Minibinder design against Deinococcus carbon monoxide dehydrogenase

Target, carbon monoxide dehydrogenase from Deinococcus (possibly a single domain): MTRLHLQGQETLPGAPALLTALLSDPEALARCVPGVRRTEELGPQQAKLWVNVVWQGREAVIPLELQVTGHDPPALRLSGQGLGHRATLGFSVRLGNSDGPHTHCEWKAEGQVTGPATLLSRRAIQAGAEQLIRRTIRNLRSELEQRAGLLA

Starting binder: SISFEMWVFYFLAASLLALFFLRRIRRGGGESPEEVIEEFTERAAEALEEAIEEMREEGASEEDAEELRELWSEFAENMKKEIRREFRERERRQ

Predicted complex (target, then binder):
Amino acid sequence: MTRLHLQGQETLPGAPALLTALLSDPEALARCVPGVRRTEELGPQQAKLWVNVVWQGREAVIPLELQVTGHDPPALRLSGQGLGHRATLGFSVRLGNSDGPHTHCEWKAEGQVTGPATLLSRRAIQAGAEQLIRRTIRNLRSELEQRAGLLA
Amino acid sequence: SISFEMWVFYFLAASLLALFFLRRIRRGGGESPEEVIEEFTERAAEALEEAIEEMREEGASEEDAEELRELWSEFAENMKKEIRREFRERERRQ
Repeated sequence: MTRLHLQGQETLPGAPALLTALLSDPEALARCVPGVRRTEELGPQQAKLWVNVVWQGREAVIPLELQVTGHDPPALRLSGQGLGHRATLGFSVRLGNSDGPHTHCEWKAEGQVTGPATLLSRRAIQAGAEQLIRRTIRNLRSELEQRAGLLA
Repeated sequence: SISFEMWVFYFLAASLLALFFLRRIRRGGGESPEEVIEEFTERAAEALEEAIEEMREEGASEEDAEELRELWSEFAENMKKEIRREFRERERRQ
């Protein structure tokens, strides 16, 4: 079993209320995951998503679940299993002061992975997870820009 | 830095190699640990070279390629240790 601890800071477009609304909408969040092919709402705090990964002309679809686990502070959990692996990744986000049309955010992620990939170094698993989070944040930023623009 | 798509490739390649060889050992065959390690080493080297070539086609730096080599080497050493461990466990059960 490999345990992960990651954290970061971001300045995102939108007021804190807009960010809280998006972070409380599991299907909207699921659509921000890189490679997502399809989402399905399972409930007000739960969504299922299918992520397409491509390797050397082969395609695999990995089912994941996203659950909103808290609102103050916003918190969520992404989980899945397949190919002999089980993984969970929990996130929490602290929303700071607005600075004009933007909000400062501090996030923390904690997770665990079991299965064959645990033969990789912790550094490699953390670097990969960090890239997943950065790509998700990039997609989230684009969504926030669209929603904030509608209010202008 | 190494792209998200290359991290996905790295993770999938490592997972599939590990599943393939560990399951093969558990099912039992006449192969020695040394024979399995030799084949694993050859296939791991092929996977790395394909990854490096793809990185270069995408314009990745030689620094990123070297980082991938280092991480892949760590995986390969861990996998060789695990192969030997699996053979010892199989023999204890017999």

All structures and effects on binding below were computed predictions, and none was measured.

1. The first mutant was p.Trp7Tyr/p.Leu19Ile, both in binder helix 1. Trp7 had rested on target Ala124, Ala127, Gly128 and Gln131, and Leu19 on target Leu83 and Pro116. Predicted binding improved, and this mutant became the incumbent. Tyr7 gave up only Ala124, Ile19 kept both partners, and binder Glu74 gained packing on target Ser121. Neither change could be credited alone.

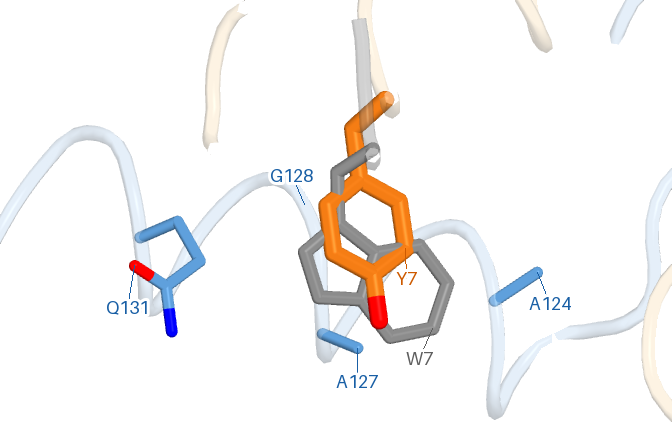
p.Trp7Tyr beside target Ala124, Ala127, Gly128 and Gln131, with the old side chain gray, the new one orange and target residues blue. Throughout, dashed lines are the polar contacts of just the one model drawn; the text counts only contacts that most of the models share.

2. p.Glu5Arg replaced a helix 1 glutamate that formed a salt bridge with target Arg135 and lay against Val53 and Trp55. With it in place, modelled binding fell, and the incumbent stayed. Arg5 only grazed target Val54 and Trp55. Reversing the charge probably traded attraction to Arg135 for repulsion.

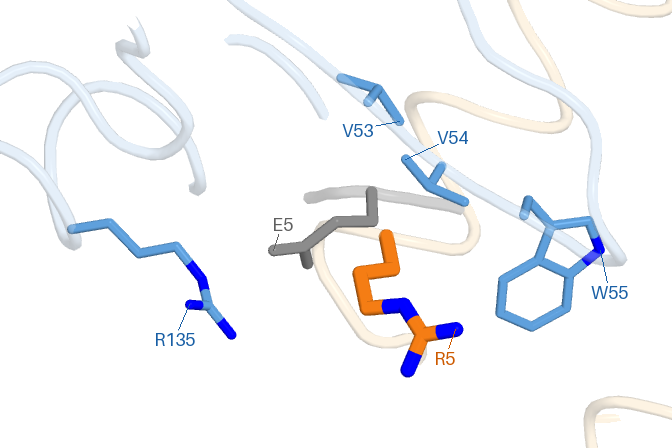
p.Glu5Arg with target Val53, Val54, Trp55 and Arg135.

3. p.Glu5His put histidine in place of the same partner of target Arg135. The predicted verdict was a loss, and the change was dropped. His5 made no lasting target contact, suggesting that a mostly neutral ring could not stand in for the carboxylate.

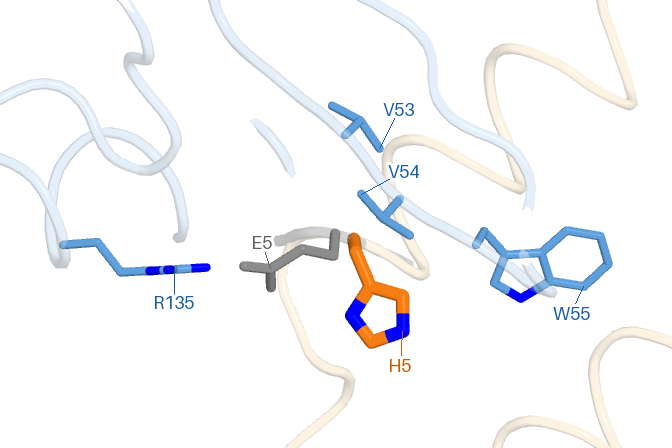
p.Glu5His with target Val53, Val54, Trp55 and Arg135.

4. p.Ile19Phe altered the side chain lying against target Leu83 and Pro116. Computed binding deteriorated, so Ile19 remained. Phe19 held neither contact. Since leucine and isoleucine had both packed there, the patch seemed to suit an aliphatic chain better than a rigid ring.

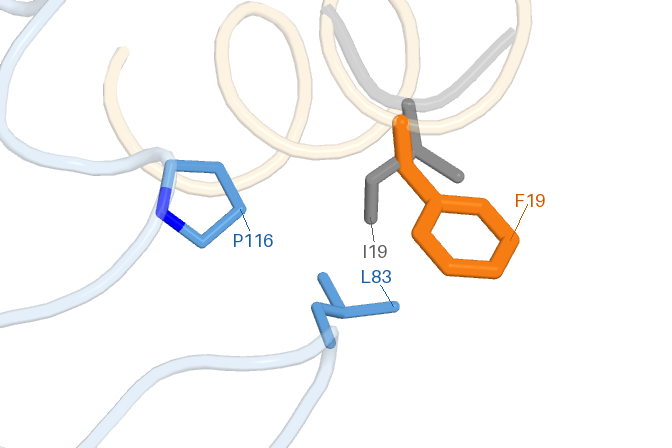
p.Ile19Phe with target Leu83 and Pro116.

5. p.Phe75Val/p.Asn78Glu changed helix 3. Phe75 had covered target Leu119 and Leu120, while Asn78 touched Leu119 and hydrogen-bonded to its backbone. With both in place, predicted binding fell sharply, and the pair was discarded. The mutant could not be placed reliably on the target, so its contacts were unknown. Lost hydrophobic bulk, a lost hydrogen-bond donor or both may have been responsible.

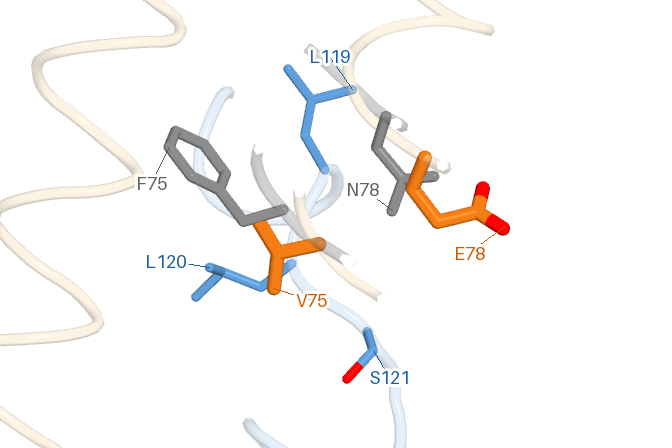
p.Phe75Val/p.Asn78Glu with target Leu119, Leu120 and Ser121.

6. p.Glu5Asn exchanged the glutamate paired with target Arg135 for a shorter, neutral amide. The computed verdict was a loss, and Glu5 stayed. Asn5 merely brushed target Val53 and Val54. As with arginine and histidine, the missing salt bridge was the likely cost.

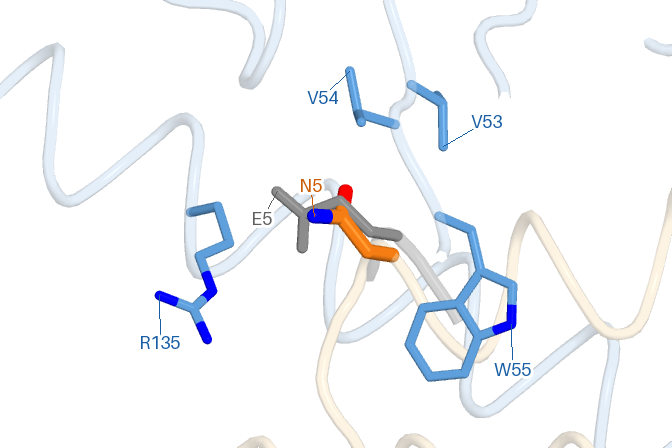
p.Glu5Asn with target Val53, Val54, Trp55 and Arg135.

7. p.Phe9Lys removed a helix 1 ring that touched target Val53, Trp55, Arg58, Glu59 and Ala60. Predicted binding remained comparable, and the incumbent was retained. Lys9 kept only Trp55, which binder Ala13 now also reached. The ring's wider contacts apparently added little, or their loss was offset.

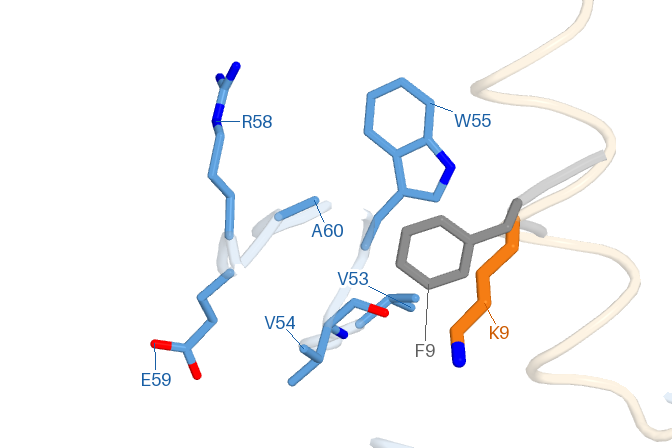
p.Phe9Lys with target Val53, Val54, Trp55, Arg58, Glu59 and Ala60.

8. p.Phe4Leu/p.Glu58Asp spanned helices 1 and 2. Phe4 had sat against target Pro34, Gln131 and Leu132, and Glu58 had packed against and hydrogen-bonded to target Gln56. Modelled binding stayed level, and neither change was kept. Leu4 retained its neighbours and added target Arg135, while Asp58 kept just the hydrogen bond. Both conservative changes seemed to preserve the essential chemistry.

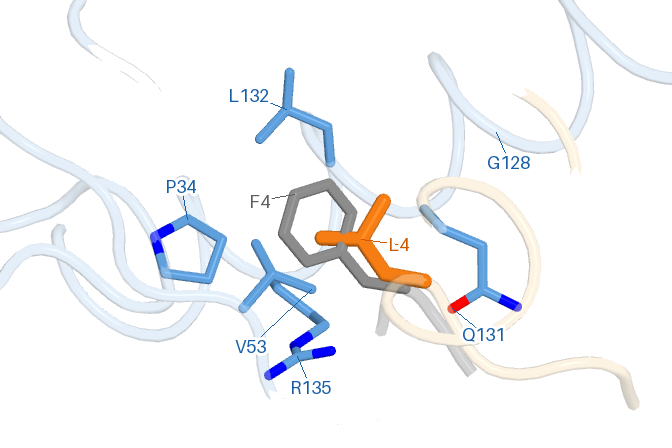
p.Phe4Leu with target Pro34, Val53, Gly128, Gln131, Leu132 and Arg135.

9. p.Ala13Thr/p.Ala47Ser added hydroxyl groups in helices 1 and 2, where neither alanine had consistently touched the target. The predicted verdict was a gain, making this mutant the incumbent. Neither new residue made a steady target contact in this comparison, so the contacts did not explain the result.

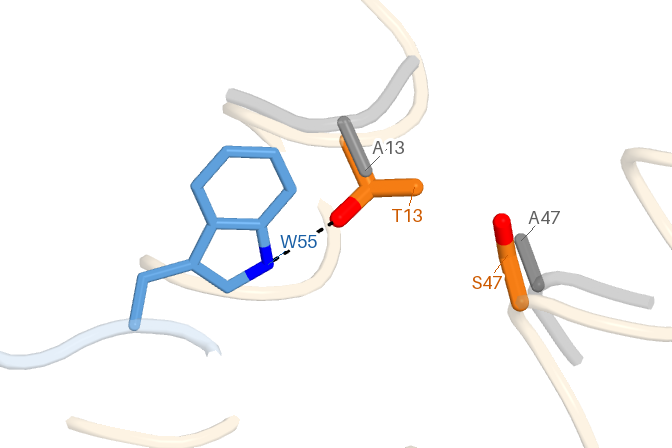
p.Ala13Thr/p.Ala47Ser with target Trp55.

10. p.Glu5Asp/p.Glu74Lys shortened one acid and reversed the charge of another. Glu5 had paired with target Arg135. Glu74, in helix 3, had paired with target Arg123 and hydrogen-bonded to Ser121. Computed binding deteriorated greatly, and the incumbent stood. Asp5 scarcely reached Arg135, Lys74 only skimmed Ser121, and binder Glu70 and Leu71 also lost Arg123. Broken salt bridges at both arginines probably mattered, though each change's share was unknown.

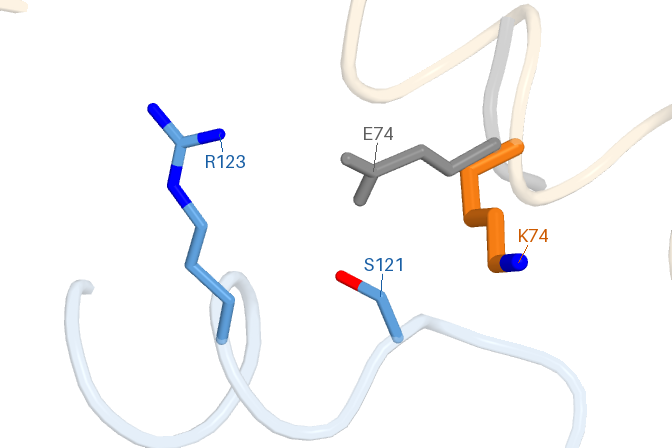
p.Glu74Lys with target Ser121 and Arg123.

11. p.Tyr7Lys/p.Ser15Gly altered helix 1, where Tyr7 lay over target Ala127, Gly128 and Gln131, and Ser15 hydrogen-bonded to target His85. With these in place, predicted binding fell steeply, and both were dropped. Lys7 gained a hydrogen bond to Gln131 but left Gly128, and Gly15 lost the bond to His85. The missing ring, the missing hydroxyl and glycine's tendency to loosen helices could each have contributed.

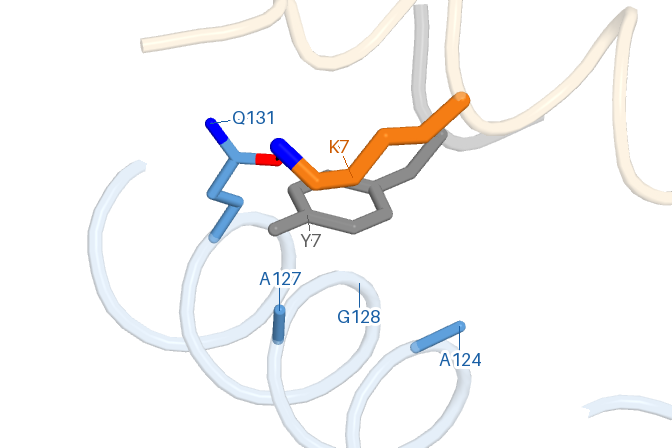
p.Tyr7Lys with target Ala124, Ala127, Gly128 and Gln131.

12. p.Ser15Thr/p.Ala18Val enlarged two helix 1 residues. Ser15 had bonded to target His85, and Ala18 had only just reached target Pro116 and Leu119. The modelled verdict was a gain, and both changes joined the incumbent. Thr15 kept the hydrogen bond and packed against His85 and Pro116, while Val18 settled onto Pro116 and Leu119. The added methyl groups plausibly filled spare room, although binder Ile19 lost target Leu83.

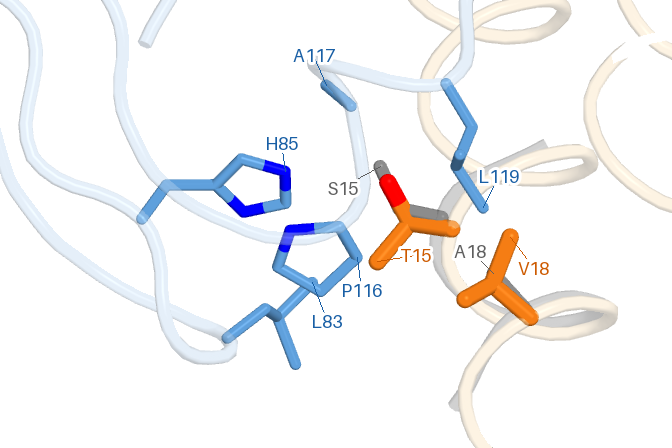
p.Ser15Thr/p.Ala18Val with target Leu83, His85, Pro116, Ala117 and Leu119.

13. p.Phe4Tyr added a hydroxyl to the ring then resting on target Pro34 and Leu132. Predicted binding remained comparable, so Phe4 stayed. Tyr4 also touched target Gln131, while binder Glu70 lost its salt bridge to target Arg123. Position 4 appeared to tolerate several large, mostly hydrophobic side chains.

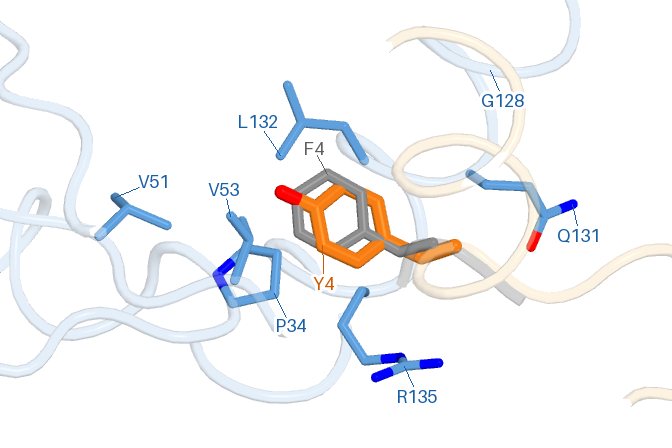
p.Phe4Tyr among target residues including Pro34, Gln131 and Leu132.

14. p.Tyr10Leu replaced a helix 1 ring that leaned on target Leu120 and Ala124. With leucine in place, computed binding rose, and the mutant became the incumbent. Leu10 hardly touched Leu120, but binder Phe11 shifted from target Leu120 and Ala124 to His85 and Ala117. The smaller residue may have let its neighbour find a better seat.

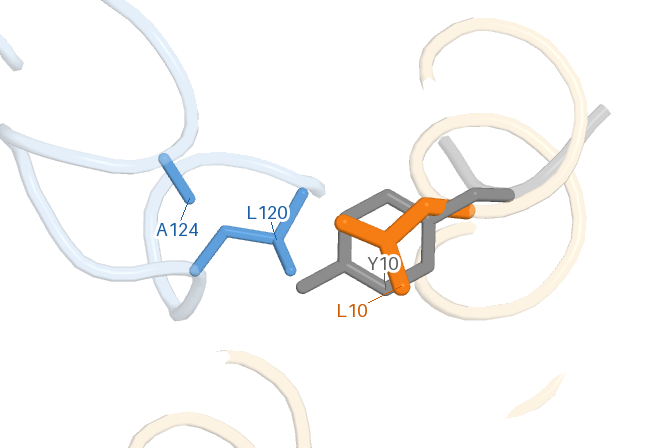
p.Tyr10Leu with target Leu120 and Ala124.

15. p.Glu70Asn neutralized a helix 3 residue salt-bridged to target Arg123. The predicted verdict was neutral, and the change was not adopted. Asn70 made only glancing contact with Arg123. That bridge seemed dispensable, perhaps because binder Glu74 still paired with the same arginine.

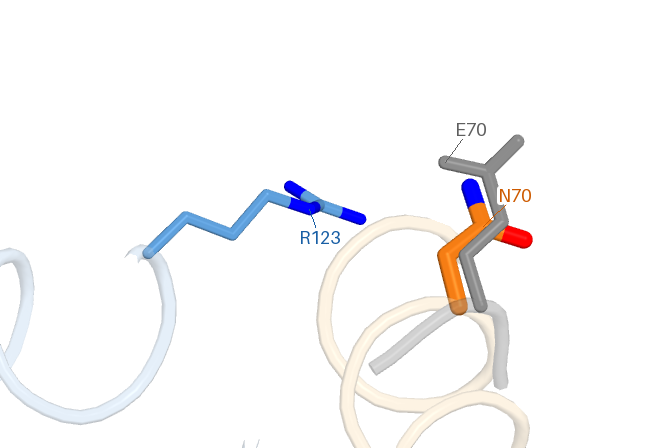
p.Glu70Asn with target Arg123.

16. p.Leu71Phe/p.Asn78Trp put two aromatic residues into helix 3. Leu71 had lain against target Arg123 and Ala124, and Asn78 had bonded to the backbone of target Leu119. Modelled binding deteriorated severely, and the incumbent held. Phe71 kept both partners, and Trp78 touched Leu119 without the hydrogen bond. Losing that bond or crowding the interface were plausible causes, but neither was isolated.

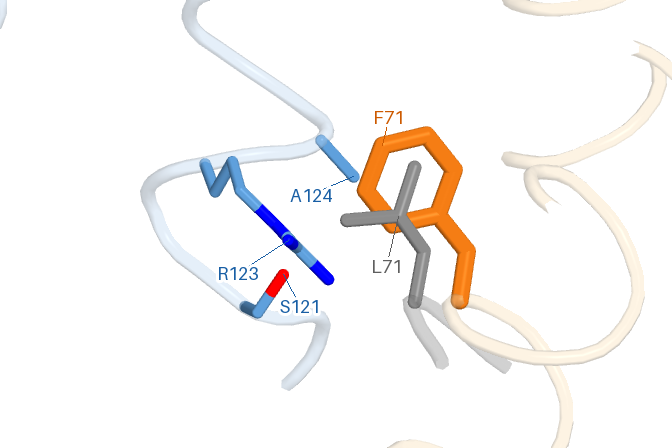
p.Leu71Phe with target Ser121, Arg123 and Ala124.

17. p.Glu74Ile/p.Phe75Leu changed the glutamate engaging target Ser121 and Arg123 and the ring covering target Leu119 and Leu120. With this pair in place, predicted binding fell, and it was set aside. Leu75 kept both leucine contacts, but Ile74 only packed against Ser121, and binder Phe11 moved back to target Leu120 and Ala124. The lost hydrogen bond and salt bridge were likely costs, though the smaller residue at 75 may also have mattered.

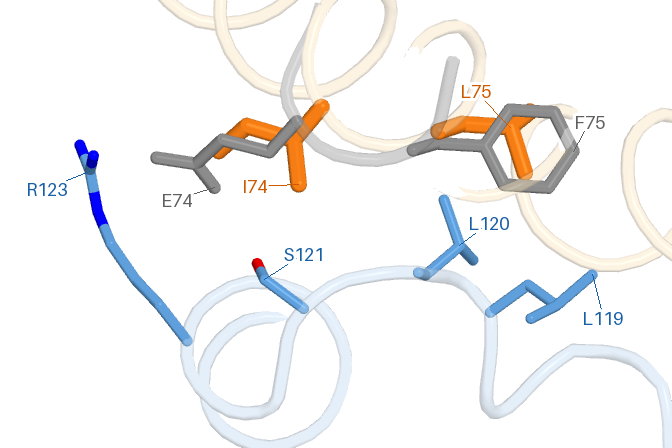
p.Glu74Ile/p.Phe75Leu with target Leu119, Leu120, Ser121 and Arg123.

18. p.Ser1Ala/p.Glu70Asp altered the N-terminal serine, which grazed target Gln131, and shortened an acid paired with target Arg123. The computed verdict was neutral, leaving the incumbent unchanged. Neither new residue held a target contact, again suggesting that the bridge from position 70 was optional.

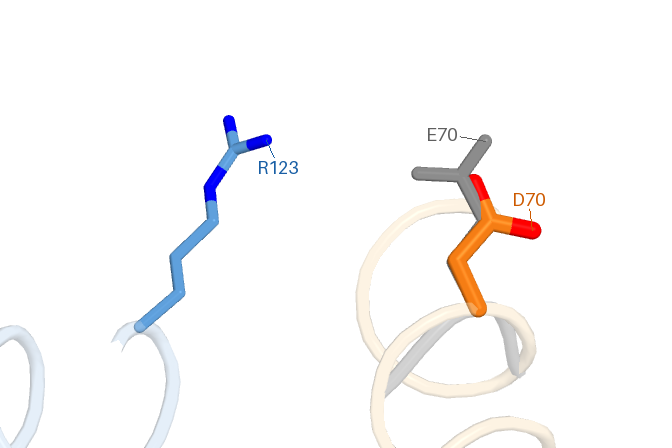
p.Glu70Asp with target Arg123.

The best design overall was mutant 14, carrying p.Trp7Tyr/p.Tyr10Leu/p.Ala13Thr/p.Ser15Thr/p.Ala18Val/p.Leu19Ile/p.Ala47Ser. It was predicted to bind far better than the starting binder, and its interface was modelled with confidence.

Final binder: SISFEMYVFLFLTATLLVIFFLRRIRRGGGESPEEVIEEFTERAAESLEEAIEEMREEGASEEDAEELRELWSEFAENMKKEIRREFRERERRQ

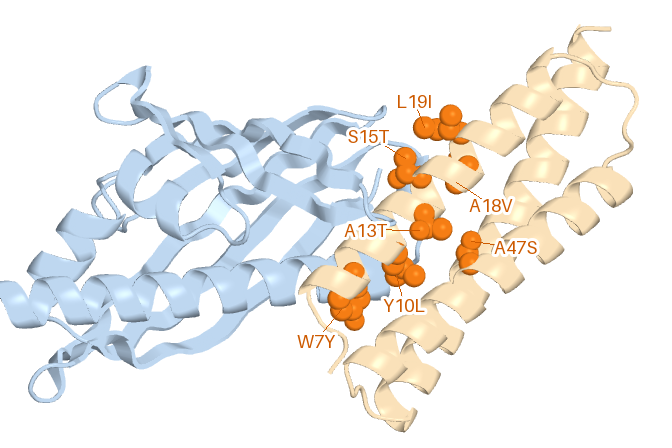
The final complex, with the target pale blue, the binder pale orange and side chains that differ from the start as orange spheres.

On binder helix 1, the predictions favored hydrophobic packing combined with specific polar contacts. These came from glutamate at 5, long enough to reach target Arg135, and a hydroxyl at 15 for target His85. Packing came from a large hydrophobic residue at 4 against target Pro34 and Leu132, an aromatic ring at 7 over target Ala127 and Gly128, and branched Thr15, Val18 and Ile19 around target Pro116. Leucine was preferred to tyrosine at 10, possibly by making room for binder Phe11. In the final model, binder Phe9, Leu12 and Leu16 lay against target Trp55, and binder Thr13 hydrogen-bonded to it.

On helix 3, the predictions favored keeping Glu74 for target Ser121 and Arg123, Phe75 for target Leu119 and Leu120, and Asn78 for the Leu119 backbone, although each was changed only alongside another position. Binder positions 9 and 70 were more forgiving. The predictions argued against neutral or positive residues at 5, phenylalanine at 19, and paired changes that removed the hydrogen bonds from 15, 74 or 78.